User: The target is the CsbD-like protein from Halanaerobium: MDKQQLKSDWDDLKDSVQQKWDELTDQDFSEIKGDKDKLISHIQDKYQQSKEKATQEVNKWLAKFDK

The starting antibody Fv, numbered sequentially along each chain, is: VH: QVQLVQSGAEVKKPGSSVKVSCKASGGSYSSNSAGWVRQAPGQGLEWMGVIIRLRGAIDYPQRFQGRVTITADESTATAYMELRSLRSDDTAVYYCARVVLQEGGGFALLYWGQGTLVTVSS VL: DIQMTQSPSSLSASVGDRVTITCRASDMIGTALNWYQHKPGEAPKLLIYSASKLQTGVPSRFSGSGSGTDFTLTINNLQPEDFATYYCQQTATTISSFGGGTKVEIK

Backbone model:
Amino acid sequence: MDKQQLKSDWDDLKDSVQQKWDELTDQDFSEIKGDKDKLISHIQDKYQQSKEKATQEVNKWLAKFDK
Amino acid sequence: QVQLVQSGAEVKKPGSSVKVSCKASGGSYSSNSAGWVRQAPGQGLEWMGVIIRLRGAIDYPQRFQGRVTITADESTATAYMELRSLRSDDTAVYYCARVVLQEGGGFALLYWGQGTLVTVSS
Amino acid sequence: DIQMTQSPSSLSASVGDRVTITCRASDMIGTALNWYQHKPGEAPKLLIYSASKLQTGVPSRFSGSGSGTDFTLTINNLQPEDFATYYCQQTATTISSFGGGTKVEIK
């Protein structure tokens, strides 16, 4: 799932994201607003992961919603 | 945290209709995707239908036979379930629930409204 | 339409027991199966989604397993607050369905 698709589908996927990454708060979601790079950066901060690992986890997870 | 608040209890006559509302509040990003479930006295949970923005048309259980319409109003963050041609066996508590999409095409019902009692009696 | 056959319909157990509840789907549903807890006077509560994934805030004594047609909810170390009716739900098809429910009562 690319950046444009995540942005357009965000309202339908944000609760699924929160279910997966349950440490993300309403404040986090108000800043992310479907921006994939911000999603990755907020996951880095909340889960203390490298950018590389957070990017890999986000890409892997989002790919499961393709099709 | 998202909360779903449903419209109040209703007493209806057979042959009439009821429209239950379900308004989402809290949380920064509300989807209008909503599932509807009812429970008649002494019975289990019964699926009525779901509106999911990404899926388009809604398929309803044959038992409701075109009597149910599920809609959503994005501007008010409110979902609606209308049940027409009411019968006494439609007496039940009606729940709305917010859909959370799952990998592999499924979904779960994570946040639930408080329920709306609809009593159908002559 | 997919029918969900849930068993048993009721059971009695003591605090500290391990209880097992099963659902069988009439056709293959993969892992598109959820478990809910329902107490009188309250809305249902999601426990397990996608057959085996524990919902945030649900105690780890709850677990789910299975795929395809046969699914199990297990409650370890049963607690007083676990007296409720439990339902499985398939979401594999455009028309979802619930199992008939399992009422868990204290001895």

Every structure and every shift in binding here is computed, not measured.

What happens in a mutant with H:Leu54→Asn and H:Gln102→Asp?

Reply: Predicted binding is much weaker. In the starting design, our template, H:Leu54 in CDR-H2 rests against the target's Asp9 and Asp12, and H:Gln102 in CDR-H3 hydrogen-bonds to its Gln19 (target residues carry no prefix). The mutant cannot be placed reliably. Losing leucine's bulk or adding negative charge near an acidic surface could each be responsible.

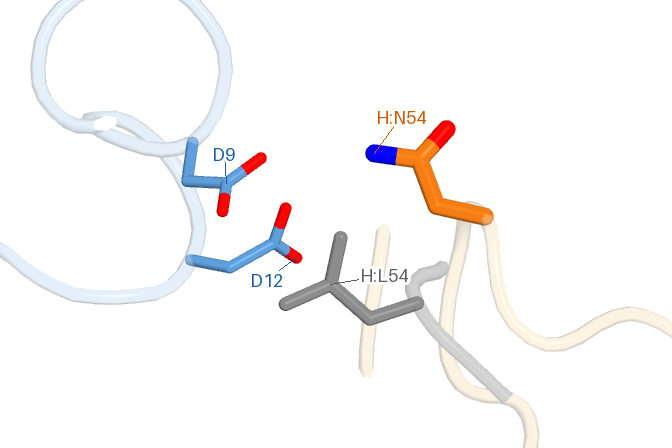
H:Leu54→Asn near Asp9 and Asp12, with the mutant laid onto the template's pose; in close-ups the old side chain is gray, the new one orange and the target's residues blue. Only one of the repeated predictions is pictured each time, with dashes for its possible hydrogen bonds; the text goes by what most predictions agree on, which may be fewer bonds.

User: What about H:Leu101→Tyr?

Reply: It weakens predicted binding. H:Leu101, in CDR-H3, hydrogen-bonds to Ser16 through its backbone. Tyrosine has the same backbone atoms, yet the model finds no dependable pose, so the large ring may be hard to fit against the target's helix.

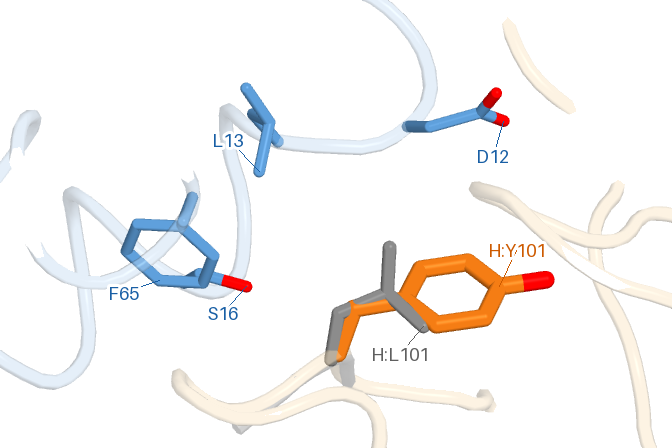
H:Leu101→Tyr with the target's Asp12, Leu13, Ser16 and Phe65.

User: And H:Glu103→Ser together with H:Tyr111→His?

Reply: Binding is predicted to be far weaker. Within CDR-H3, H:Glu103 lies against Lys64 and forms a salt bridge with it, while H:Tyr111 only grazes Asp15 and Gln18. The mutant's placement is uncertain. Serine lacks glutamate's reach and charge, which makes it the likelier cause, though the two changes aren't separated.

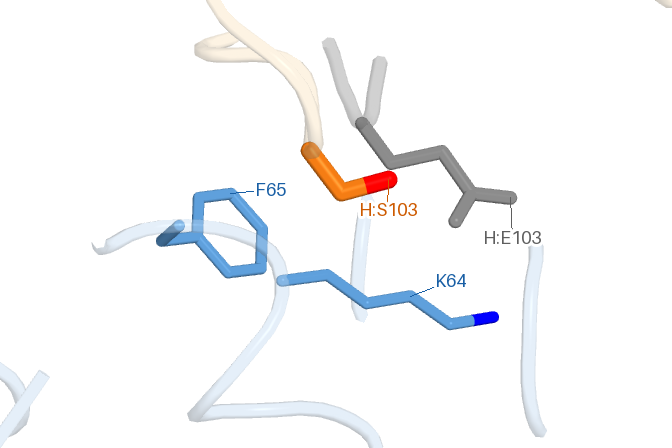
H:Glu103→Ser with the target's Lys64 and Phe65.

User: How does H:Gly104→Asn with H:Ala108→Ser fare?

Reply: Predicted binding is much stronger, and this mutant becomes the template. In CDR-H3, H:Gly104 brushed Lys64 and the asparagine makes no lasting contact, while H:Ser108 lightly touches Gln19, which the alanine did not. Nearby, H:Glu103 gains a hydrogen bond to Trp61. These small differences hardly explain so large a gain. The loop may be better shaped, but neither change can be credited alone.

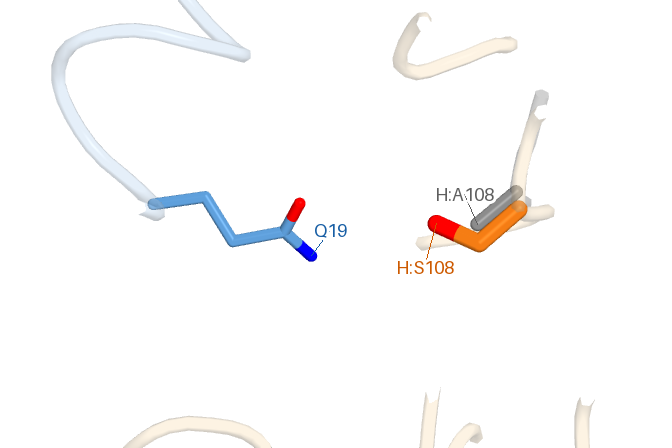
H:Ala108→Ser with the target's Gln19.

User: Suppose we make H:Ser30→Lys and H:Ser33→Arg.

Reply: The prediction is weaker binding. Both CDR-H1 serines skim the target, H:Ser30 at Asp11, Lys14 and Asp15, and H:Ser33 at Asp12. The lysine's backbone now hydrogen-bonds to Asp11, and the arginine forms a salt bridge with Asp12. Other contacts appear too, but H:Arg53 stops lying against Asp12 and L:Thr56 loses its hydrogen bond to Asp22. The two arginines may compete for one aspartate, so adding positive charge need not help even on an acidic surface.

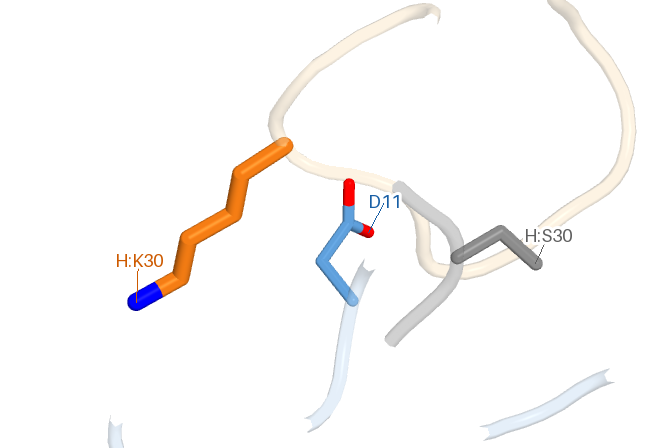
H:Ser30→Lys with the target's Asp11, the old binder laid onto the new pose.

User: What do H:Ser33→Trp and H:Glu103→Asn do?

Reply: They leave predicted binding far weaker, with no trustworthy pose. In the template, H:Glu103 hydrogen-bonds to Trp61 and leans on Lys64 and Phe65, and asparagine is shorter and uncharged. Tryptophan may also crowd Asp12, which H:Ser33 just reaches. Either could account for the loss.

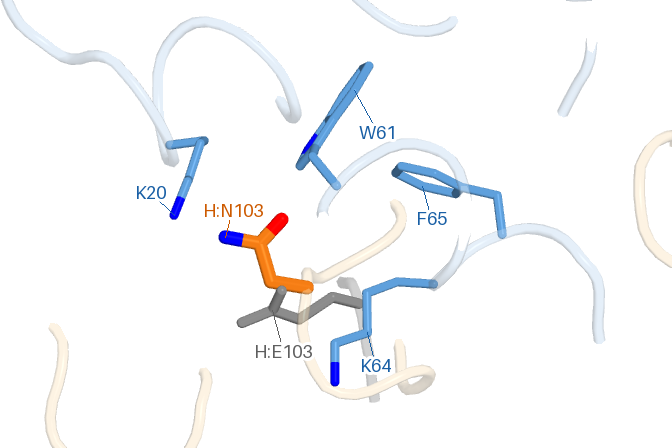
H:Glu103→Asn with the target's Lys20, Trp61, Lys64 and Phe65.

User: And H:Leu54→Ile paired with H:Glu103→Tyr?

Reply: This pair is predicted to bind more weakly. The isoleucine touches Asp9, Asp12 and Leu13, where this template's leucine meets only Asp12. The tyrosine sits against Trp61 and Lys64, but without glutamate's hydrogen bond to Trp61 or its contact with Phe65. New polar contacts form around Asp9, Asp11 and Asp12, while L:Thr56 lets go of Asp22. The losses at H:103 may outweigh the gains.

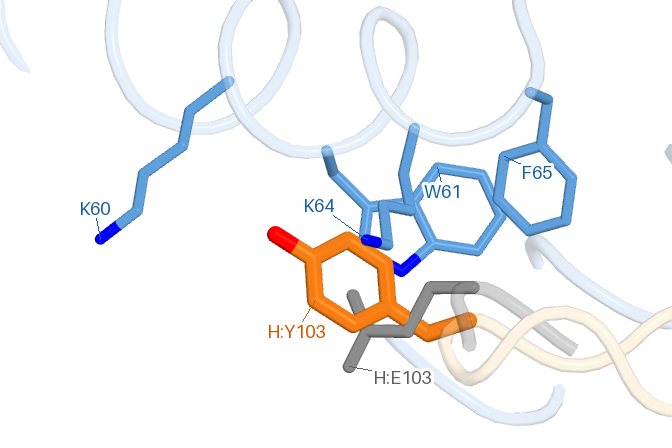
H:Glu103→Tyr with the target's Lys60, Trp61, Lys64 and Phe65.

User: What comes of H:Ser33→Asn with H:Val100→Lys?

Reply: Much weaker predicted binding, and the complex can't be modelled with confidence. H:Val100 in CDR-H3 nestles against Asp15, Ser16 and Gln19. Lysine might seem a good partner for Asp15, but a long, charged chain probably fits poorly where compact valine sits. The asparagine, replacing a serine at the edge of Asp12, may contribute too.

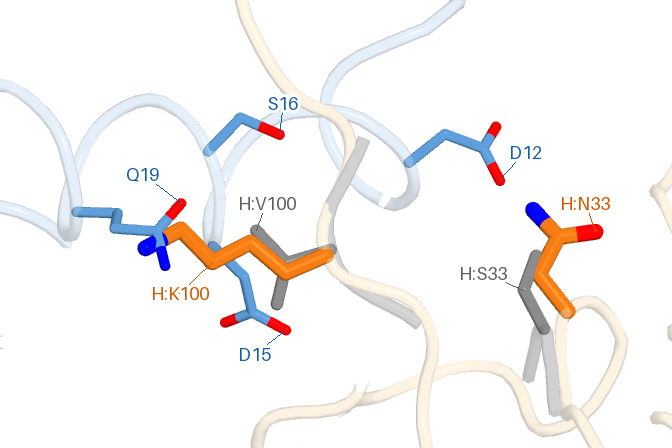
H:Val100→Lys and H:Ser33→Asn near Asp12, Asp15, Ser16 and Gln19, with the mutant laid onto the template's pose.

User: How about H:Leu101→Pro?

Reply: Predicted binding is stronger, so the proline is carried into the template. It keeps the backbone hydrogen bond to Ser16 and adds contact with Phe65. CDR-H1 also engages more: H:Tyr29 meets Asp11 and hydrogen-bonds to Asp15, and the H:Ser30 backbone bonds to Asp11. The hydrogen bonds from H:Glu103 to Trp61 and L:Thr56 to Asp22 are lost. Proline's small, rigid ring may steady the loop in a space that seemed not to suit tyrosine.

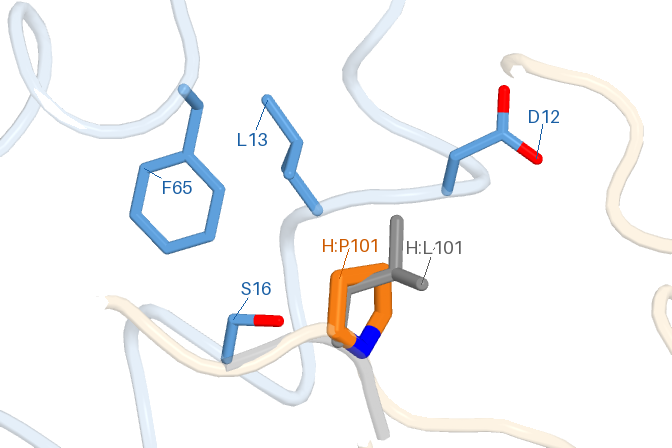
H:Leu101→Pro with the target's Asp12, Leu13, Ser16 and Phe65.

User: What is the effect of H:Tyr29→Phe and H:Ser108→Leu?

Reply: Binding comes out far weaker in the prediction. Each change removes a hydroxyl. H:Tyr29 lay against Asp11 and Lys14 and hydrogen-bonded to Asp15, whereas phenylalanine holds no stable contact. H:Ser108 hydrogen-bonded to Gln19 in this template, and leucine merely brushes it. The bonds from H:Ser30 to Asp11 and L:Tyr49 to the Gln19 backbone also go, though H:Glu103 regains Trp61. One or both hydroxyls probably matter on this polar surface.

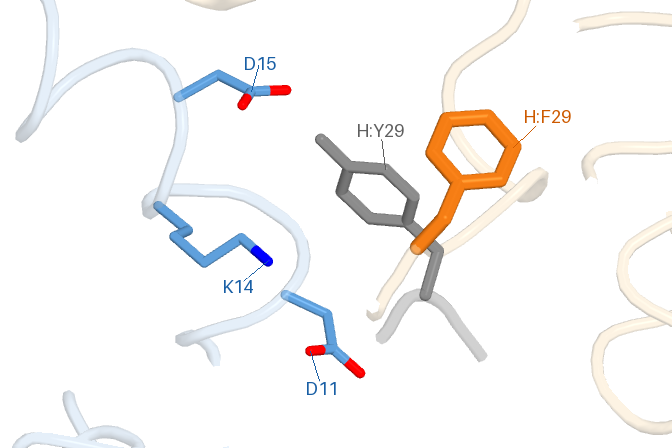
H:Tyr29→Phe with the target's Asp11, Lys14 and Asp15.

User: And H:Arg53→Glu?

Reply: That makes predicted binding much weaker. H:Arg53 in CDR-H2 forms salt bridges with Asp9 and Asp12, and glutamate instead puts a negative charge beside Asp12. H:Tyr29 and H:Ser30 also lose contacts with Asp11, and the tyrosine its bond to Asp15. As a lone change, it is good evidence that this site favors positive charge.

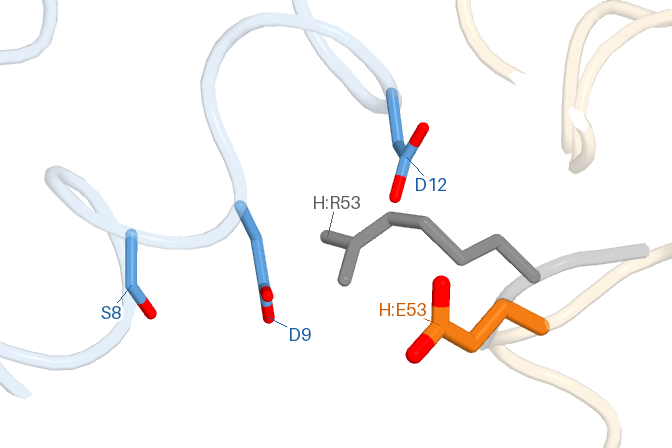
H:Arg53→Glu with the target's Ser8, Asp9 and Asp12.

User: What happens with H:Leu54→Arg plus H:Ser108→Asn?

Reply: The model predicts far weaker binding. The new arginine trades leucine's contacts with Asp9 and Asp12 for a salt bridge to Asp9, while H:Arg53 loses its own bridge to that residue. H:Ser30 also loses its backbone bond to Asp11, and H:Pro101 leaves Phe65. The asparagine keeps the hydrogen bond to Gln19, so suspicion falls more on the arginine, which seems to displace an existing charge pair.

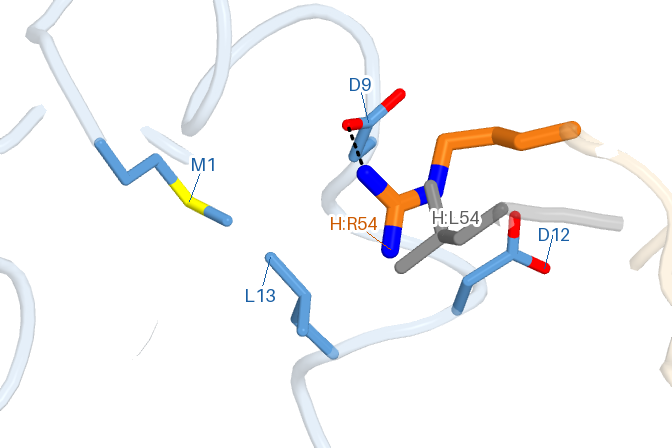
H:Leu54→Arg with the target's Met1, Asp9, Asp12 and Leu13.

User: What about H:Leu54→Ile combined with L:Tyr49→Phe?

Reply: Predicted binding is stronger, and both changes join the template. Isoleucine keeps the contacts with Asp9 and Asp12 and reaches the hydrophobic Leu13. At framework position L:49, phenylalanine still lies against Gln19, though without tyrosine's hydrogen bond to that residue's backbone. L:Thr56 in CDR-L2 gains a hydrogen bond to Gln18. The Leu13 contact is a plausible benefit, but it also appeared in the weaker mutant with H:Glu103→Tyr, and neither change is tested alone.

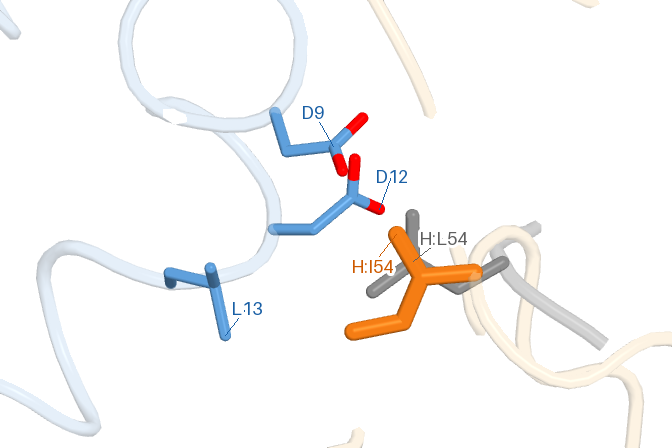
H:Leu54→Ile with the target's Asp9, Asp12 and Leu13.

User: How do H:Ser30→Thr and H:Tyr111→Ser turn out?

Reply: Together they weaken predicted binding. H:Ser30 hydrogen-bonds to Asp11 through both backbone and side chain, whereas threonine hardly reaches it. H:Ser111 lacks even tyrosine's faint contact with Asp15. The H:Gly27 backbone loses its bond to Lys14, and H:Tyr29 its hold on Lys14 and Asp15. Threonine's extra methyl may shift CDR-H1, or the missing ring may have helped support that loop.

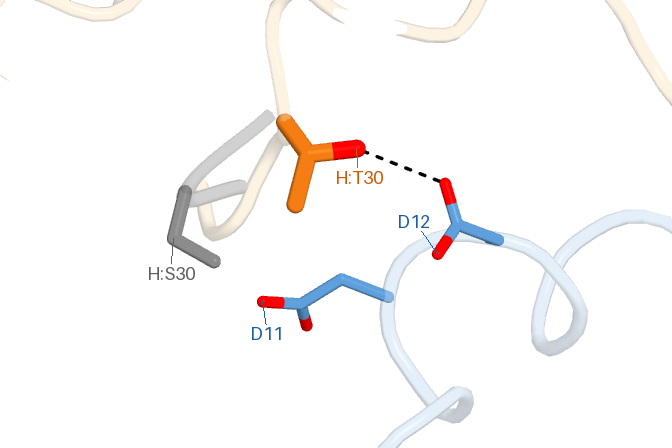
H:Ser30→Thr with the target's Asp11 and Asp12.

User: And H:Leu110→Tyr?

Reply: Predicted binding becomes much weaker. H:Leu110 in CDR-H3 rests against Asp15, but the tyrosine makes no persistent contact with the target. H:Gly27 also releases Lys14, and H:Tyr29 comes away from Asp11 and Lys14. The larger ring probably doesn't fit leucine's space and disturbs CDR-H1 as well.

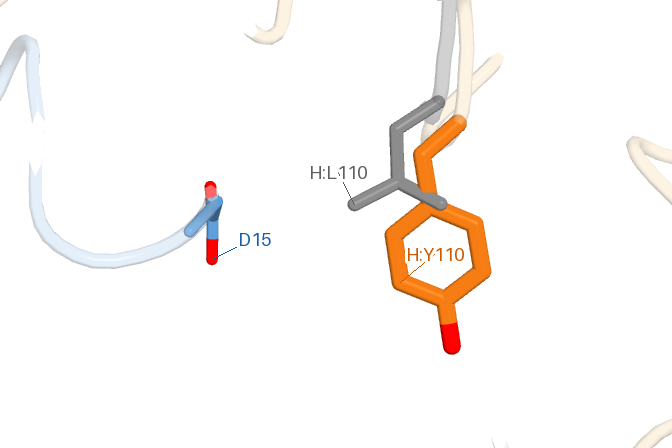
H:Leu110→Tyr with the target's Asp15.

User: What does H:Glu103→Arg do?

Reply: It gives far weaker predicted binding. In this template the glutamate forms a salt bridge with Lys20 and lies along Trp61, Lys64 and Phe65. Arginine keeps those three contacts and hydrogen-bonds to the Trp61 backbone, but the salt bridge is gone, as is the bond from H:Gly27 to Lys14. This suggests that negative charge matters among these lysines, and fits the weaker predictions for the mutants with serine, asparagine or tyrosine here.

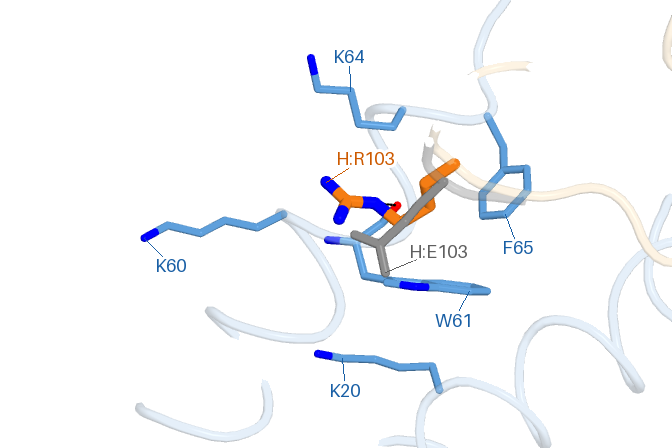
H:Glu103→Arg with the target's Lys20, Lys60, Trp61, Lys64 and Phe65.

User: Suppose the changes are H:Arg53→Lys and L:Phe49→Leu.

Reply: Binding is expected to be weaker. Lysine keeps the salt bridge with Asp12 but not the one with Asp9, while leucine still touches Gln19. H:Ser28 gains a hydrogen bond to Asp11 and H:Glu103 one to Trp61, but H:Gly27 and H:Tyr29 lose Lys14, and the tyrosine Asp11. Arginine's broad guanidinium group may be better at spanning two aspartates, although the light-chain change could share the blame.

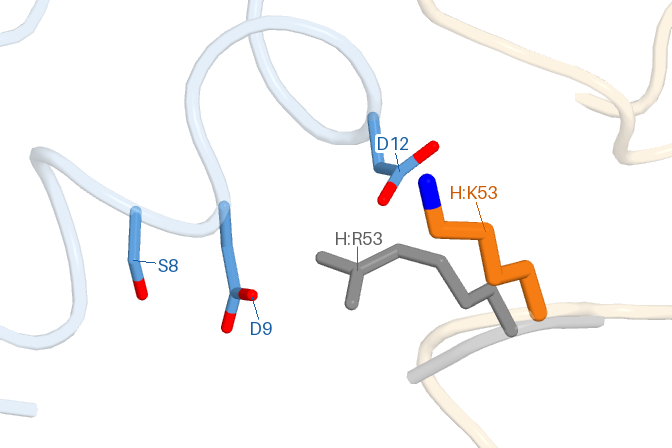
H:Arg53→Lys with the target's Ser8, Asp9 and Asp12.

User: And H:Ile54→Leu with H:Glu103→Met?

Reply: Predicted binding is much weaker, and no reliable pose emerges. The changes remove the isoleucine that reaches Leu13 and the glutamate that pairs with Lys20. Leucine served at H:54 in earlier templates, so methionine, similar to glutamate in length but uncharged, is the likelier cause.

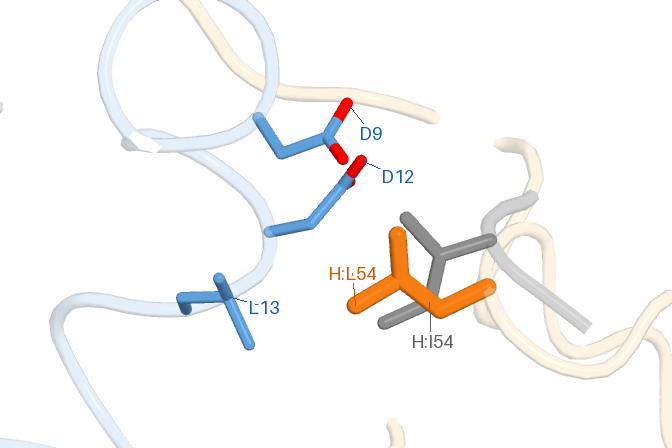
H:Ile54→Leu with the target's Asp9, Asp12 and Leu13.

User: Which design is best overall?

Reply: The one carrying H:Leu54→Ile, H:Leu101→Pro, H:Gly104→Asn, H:Ala108→Ser and L:Tyr49→Phe. Its interface is modelled with confidence, and its predicted binding is much stronger than the starting design's.

Its sequence is: VH: QVQLVQSGAEVKKPGSSVKVSCKASGGSYSSNSAGWVRQAPGQGLEWMGVIIRIRGAIDYPQRFQGRVTITADESTATAYMELRSLRSDDTAVYYCARVVPQENGGFSLLYWGQGTLVTVSS VL: DIQMTQSPSSLSASVGDRVTITCRASDMIGTALNWYQHKPGEAPKLLIFSASKLQTGVPSRFSGSGSGTDFTLTINNLQPEDFATYYCQQTATTISSFGGGTKVEIK

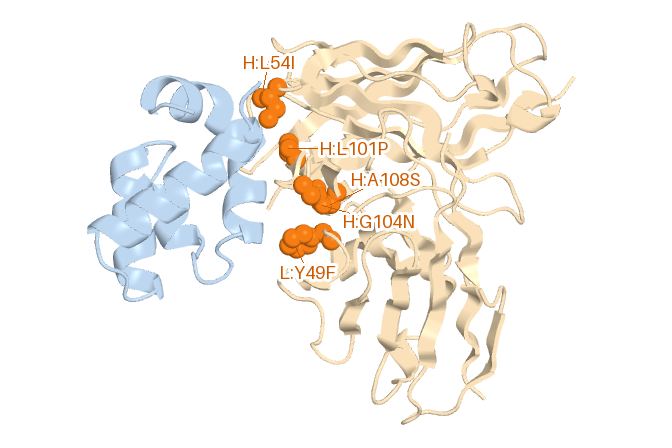
The whole final complex, with the target pale blue, the binder pale orange and the side chains that differ from the start as orange spheres.

User: So what does this target want from a binder?

Reply: The predictions favor matching charges at two sites: arginine at H:53 for Asp9 and Asp12, and glutamate at H:103 for the patch formed by Lys20, Trp61, Lys64 and Phe65. Along the target's helix they favor compact nonpolar side chains: H:Ile54 by Leu13, H:Val100 over Asp15, Ser16 and Gln19, H:Pro101 by Ser16 and Phe65, and H:Leu110 against Asp15.

Hydrogen bonds complete the modelled interface. H:Tyr29 and H:Ser30 offer hydroxyls to Asp15 and Asp11, while H:Gln102, H:Ser108 and L:Gln55 bond to Gln19, with L:Phe49 alongside. H:Asn104 is worth keeping with H:Ser108, though its role is unexplained.

The predictions argue most clearly against reversing the charge at H:53 or H:103 and against tyrosine at H:101 or H:110. With less certainty, because those changes came in pairs, they also disfavor neutralizing H:103, removing the hydroxyls at H:29 and H:108, and crowding extra positive charges into H:30, H:33, H:54 or H:100.